# Interface mutations in a minibinder against the Der KH-like domain

The target was the KH-like domain of the GTPase Der from Bacillus licheniformis.

Target sequence: MRVQTNILNDIIMDAVAMNPTPTHNGNRLKIYYATQVAVKPPTFVVFVNDPELMHFSYERFLENRIRDAFGFEGTPIRIFARARK

Starting binder sequence: SNRKIDISFAYTEIFGEGGVGYFMAIVKREDKDLMKKIVNSVFEEYKDKDVERQMNADPDGDDAIVVVTLIGKEGVEKYIKEVRDKVEKRFLAQ

All structures and outcomes described here were predicted by computation, not measured in an experiment.

## Trial 1: I71S

The modelled interface improved greatly with I71S, which became the running best. On binder strand 4, I71 had only grazed target V37, and serine kept no stable contact. Binder N56 gained a hydrogen bond to target T35, so the benefit may have been indirect.

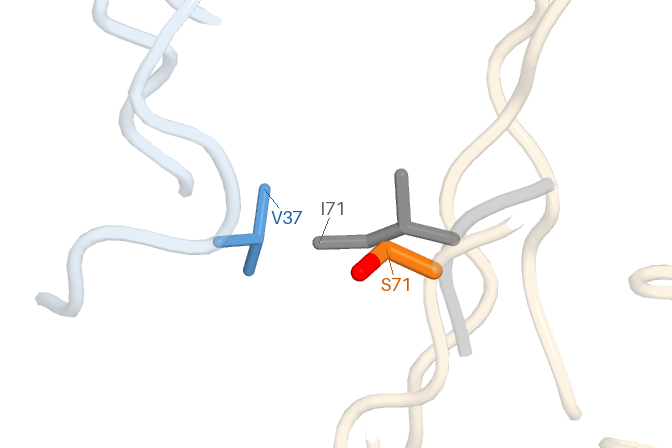
I71S beside target V37, with the old side chain gray, the new one orange and the target blue. Each close-up shows one of several predicted models, with close polar atoms joined by dashes; the text follows the consensus of the predictions, so the two can differ.

## Trial 2: T69K

T69K was strongly disfavored by the calculation and was dropped. The strand 4 threonine had rested against target V37, whereas the variant could not be placed reliably. A long, charged side chain probably suited this nonpolar patch poorly.

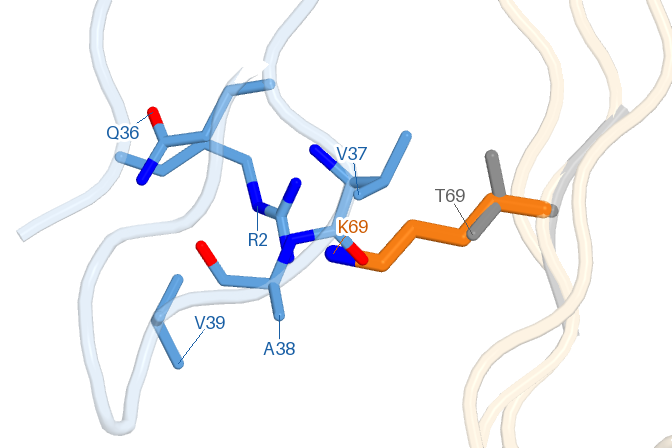
T69K laid onto the earlier pose, near target R2, Q36, V37, A38 and V39.

## Trial 3: Y11E+G18N+T69V

Y11E+G18N+T69V was expected to enhance affinity greatly and became the running best. The pose shifted, and V69 lay against target Y33 and F47 instead of V37, a plausible match between valine and aromatic rings. On strand 2, N18 formed a hydrogen bond to the target V37 backbone, where glycine had made no lasting contact. On strand 1, Y11 had touched target R82 and hydrogen-bonded to the A83 backbone, while E11 met target K85.

Binder D6 and S8 also gained contacts with target R84, and binder E13 moved its packing from target F80 to R82. No single mutation could be credited.

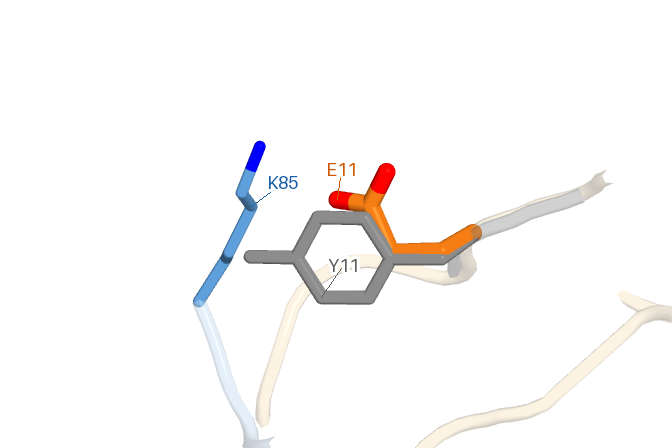
Y11E beside target K85, with the old binder laid onto the new pose.

## Trial 4: D6Y+I7V+E13H

The predicted effect of D6Y+I7V+E13H was strongly negative, and the running best stood. No dependable binding mode emerged. Binder D6, in a loop, and E13, on strand 1, had formed salt bridges with target R84 and R82, respectively. Losing these acids probably mattered more than shortening I7, which had only brushed target R84.

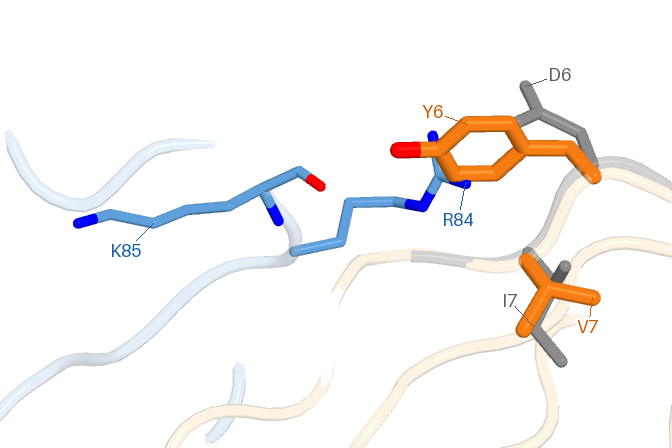
D6Y and I7V laid onto the earlier pose, near target R84 and K85.

## Trial 5: F15P

F15P was predicted to be highly damaging and was discarded. The strand 1 phenylalanine had covered target V37, V45 and F80, but proline merely skimmed target R78 in a different pose. It removed a broad hydrophobic surface and, lacking a backbone amide hydrogen, may also have disturbed the strand.

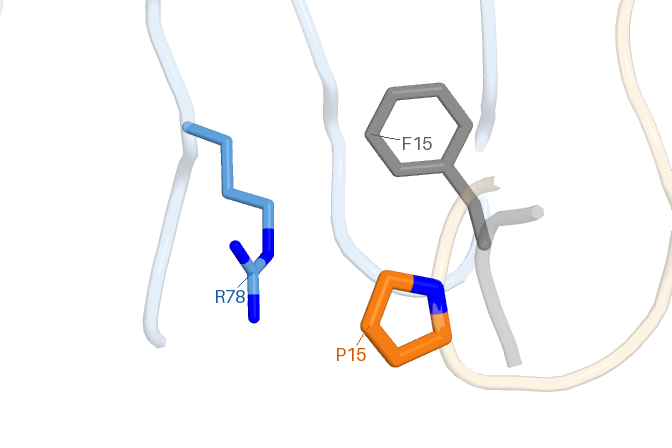
F15P near target R78, with the old binder laid onto the new pose.

## Trial 6: F15Y+N18Y+Y22F

With F15Y+N18Y+Y22F, the modelled interface deteriorated sharply, and the set was rejected. The binder's placement became uncertain. F15Y added a hydroxyl at a hydrophobic contact, N18Y replaced a hydrogen-bonding amide with a bulky ring, and Y22F removed a hydroxyl from a strand 2 residue lying against target F47 and R82. Any of these could have contributed.

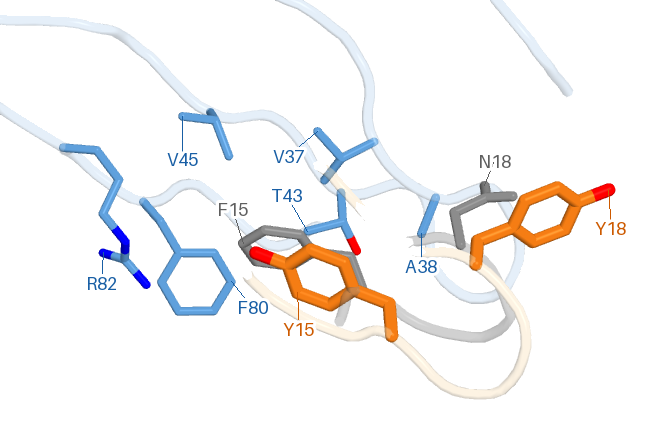
F15Y and N18Y laid onto the earlier pose, near target V37, A38, V45 and F80.

## Trial 7: F9K

F9K was predicted to be tolerated, with essentially no change, and was not adopted. Loop residue F9 had shared a backbone-to-backbone hydrogen bond with target K85, which lysine scarcely reached. Neither that bond nor the ring appeared essential.

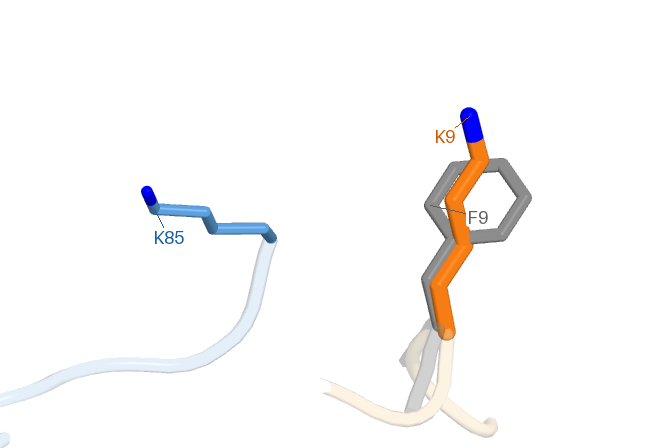
F9K beside target K85.

## Trial 8: F9M+M24E

The calculation strongly disfavored F9M+M24E, which was set aside. No reliable complex was obtained. On strand 2, M24 had nestled among target Y32, F47, A83 and R84. Since position 9 had accepted lysine, a carboxylate in this largely nonpolar site was the likelier cause.

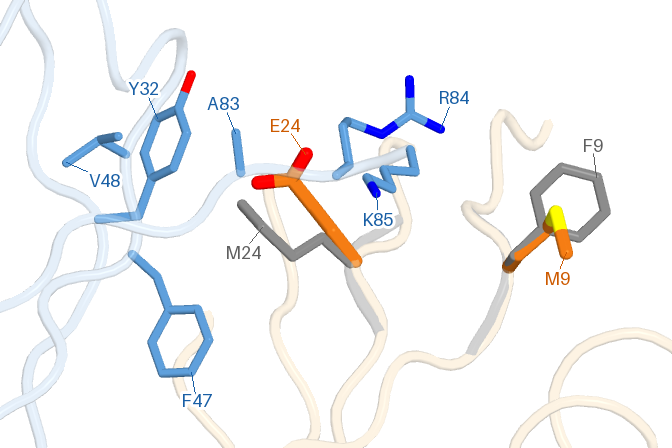
M24E and F9M laid onto the earlier pose, near target Y32, F47, A83, R84 and K85.

## Trial 9: V67T

V67T was expected to reduce affinity greatly and was not kept. The strand 4 valine had pressed against target Y33 and F47, whereas threonine met target T35 in a different pose. The two side chains are similar in size, suggesting that the added polarity was responsible.

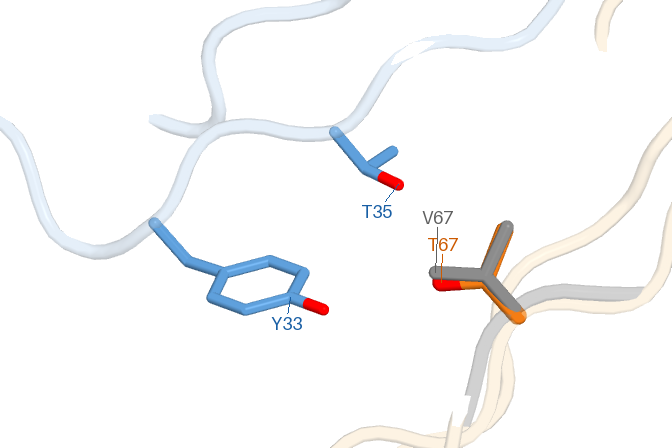
V67T near target Y33 and T35, with the old binder laid onto the new pose.

## Trial 10: E11K+D60N+V69A

E11K+D60N+V69A had a large negative predicted effect and was dropped. On strand 3, N60 lost the salt bridge to target K30. In a shifted pose, the smaller A69 touched target V37 rather than Y33 and F47, while K11 contacted target R82 and hydrogen-bonded to the K85 backbone. Binder D6 and S8 also lost their hold on target R84. The new contacts apparently did not offset these losses.

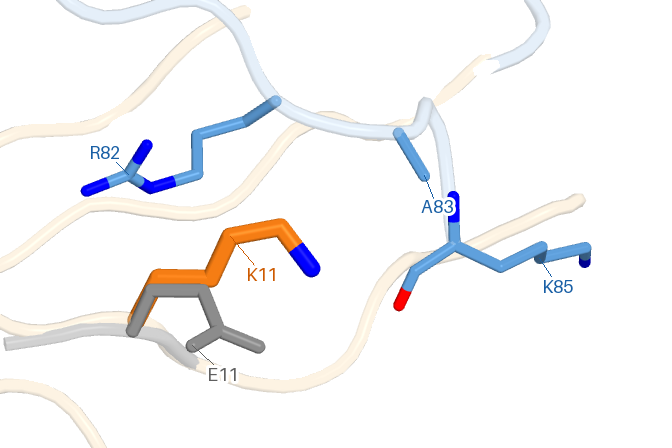
E11K near target R82, A83 and K85, with the old binder laid onto the new pose.

## Trial 11: D6E+N56H

The modelled interface deteriorated with D6E+N56H, leaving the running best unchanged. E6 preserved the salt bridge to target R84. On strand 3, H56 still hydrogen-bonded to the target Y32 backbone and touched Y33. Binder Q54 lost its packing against target Y33, but the contacts otherwise explained little.

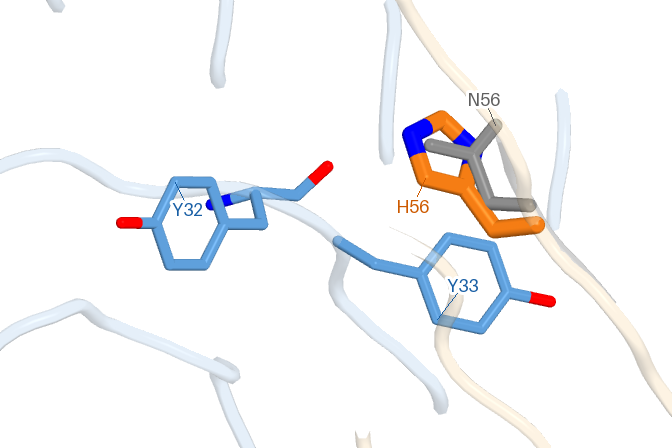
N56H beside target Y32 and Y33.

## Trial 12: S8D+G16V+D60A

S8D+G16V+D60A was predicted to be severely damaging and was rejected. The variant had no well-defined placement. D60A removed the charge paired with target K30, and S8D altered a loop contact with target R84. G16 had hardly met target A38, but valine may have restricted its loop. These effects could not be separated.

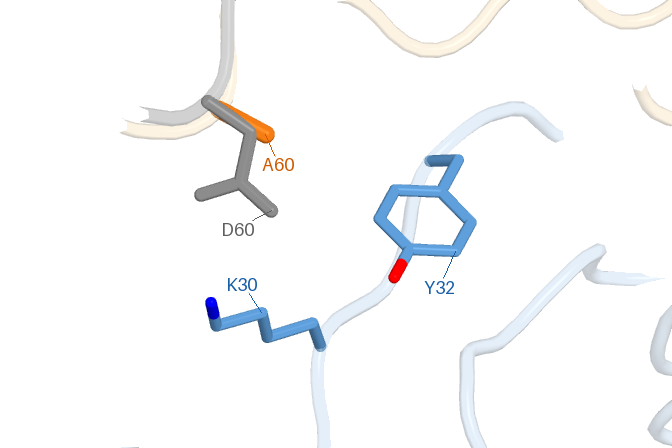
D60A laid onto the earlier pose, near target K30 and Y32.

## Trial 13: F9I+E52Y+Q54M

F9I+E52Y+Q54M was heavily disfavored by the calculation and was discarded. On strand 3, E52 had formed a salt bridge with target R2, and Q54 had hydrogen-bonded to target Y33 and T35. In a different pose, Y52 lay against target V39, M54 met target R2, Q36 and V37, and I9 had no stable partner. The lost polar interactions may have helped align the binder.

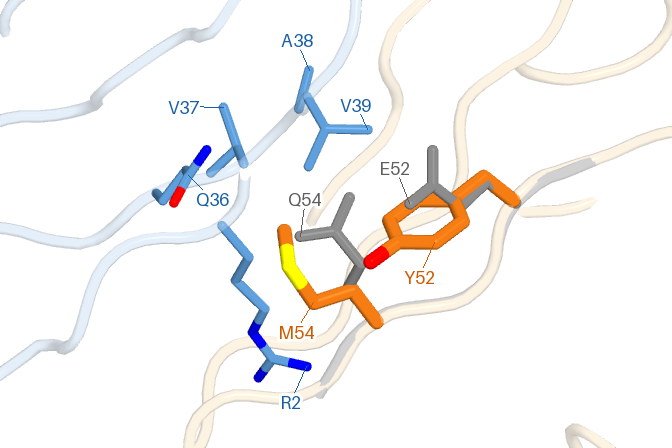
Q54M and E52Y near target R2, Q36, V37 and V39, with the old binder laid onto the new pose.

## Trial 14: S8L+I26W+N56D

A large reduction in affinity was expected for S8L+I26W+N56D, so the running best stood. The variant could not be positioned with confidence. Binder S8 and strand 2 residue I26 had both touched target R84, which larger side chains may have crowded. N56D also removed a side-chain hydrogen-bond donor beside the target Y32 backbone.

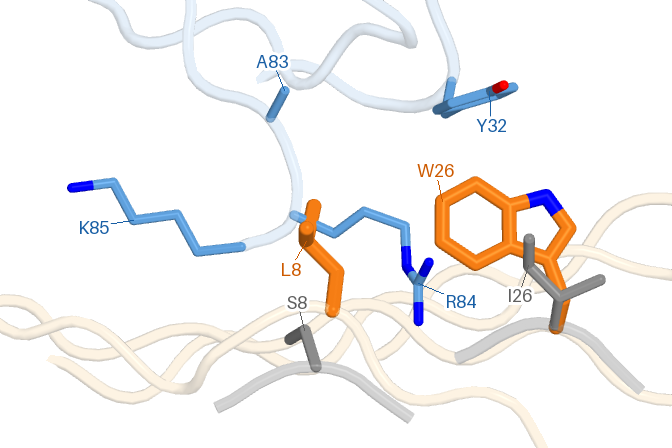
S8L and I26W laid onto the earlier pose, near target Y32, A83, R84 and K85.

## Trial 15: N56W+D60A

For N56W+D60A, the predicted effect was strongly negative, and neither mutation was retained. W56 leaned against target Y32 and Y33 without the former backbone hydrogen bond, and A60 lost the salt bridge to target K30. Packing, including a new contact between binder F9 and target K85, seemed unable to replace these polar links.

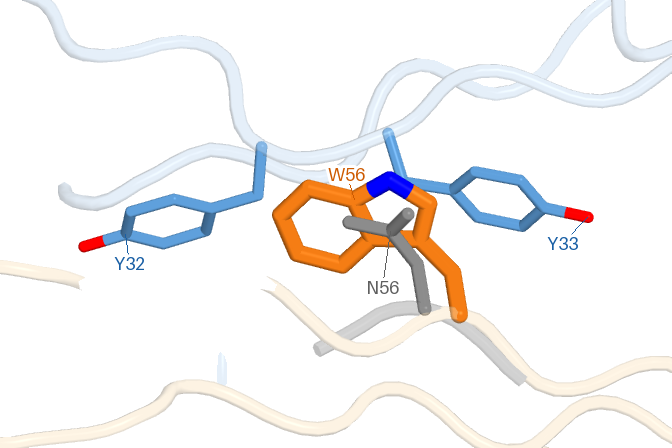
N56W beside target Y32 and Y33.

## Trial 16: F9K+S71I

F9K+S71I was favored by the calculation and became the running best. K9 again only grazed target K85, while the restored I71 settled against target V37. Binder loop residue E17 gained contact with target A38 and a hydrogen bond to the V39 backbone.

Because F9K alone had been neutral, the gain pointed to S71I. Removing this isoleucine had helped in trial 1, so its value probably depended on the pose, which had shifted in trial 3.

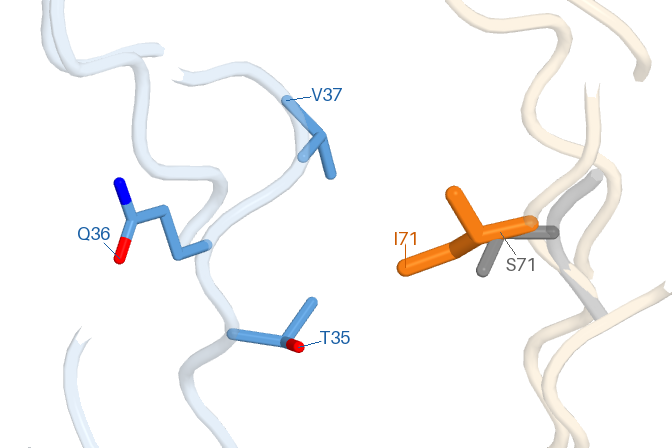
S71I near target T35, Q36 and V37.

## Final design

The best design came from trial 16 and differed from the start by F9K+Y11E+G18N+T69V. It was strongly favored over the start, and its interface was predicted with confidence.

Final binder sequence: SNRKIDISKAETEIFGENGVGYFMAIVKREDKDLMKKIVNSVFEEYKDKDVERQMNADPDGDDAIVVVVLIGKEGVEKYIKEVRDKVEKRFLAQ

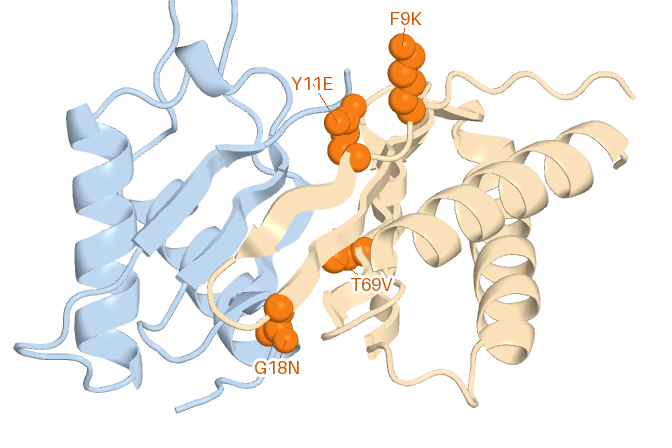
The final complex, with the target pale blue, the binder pale orange and side chains that differ from the start as orange spheres.

## What the target wants from a binder

The predictions favored a hydrophobic center. Binder V67 and V69 covered target Y33 and F47, with Y22 and M24 also meeting that phenylalanine, while aromatic F15 lay over target V37, V45 and F80. Isoleucine at binder position 71 was advantageous where it sat fully against target V37.

Around this center, the favored design paired acids with basic residues: binder D6, E13, E52 and D60 met target R84, R82, R2 and K30, respectively. The amide residues N18, Q54 and N56 supplied hydrogen bonds. These polar positions were changed only in combinations, so their individual importance remained uncertain. Position 9 accepted either phenylalanine or lysine.

The calculation disfavored proline at binder position 15, a hydroxyl at 67 and lysine at 69. It also disfavored combinations that put a charge at 24, removed the peripheral acids, or exchanged the hydrogen-bonding amides for bulkier or less polar side chains.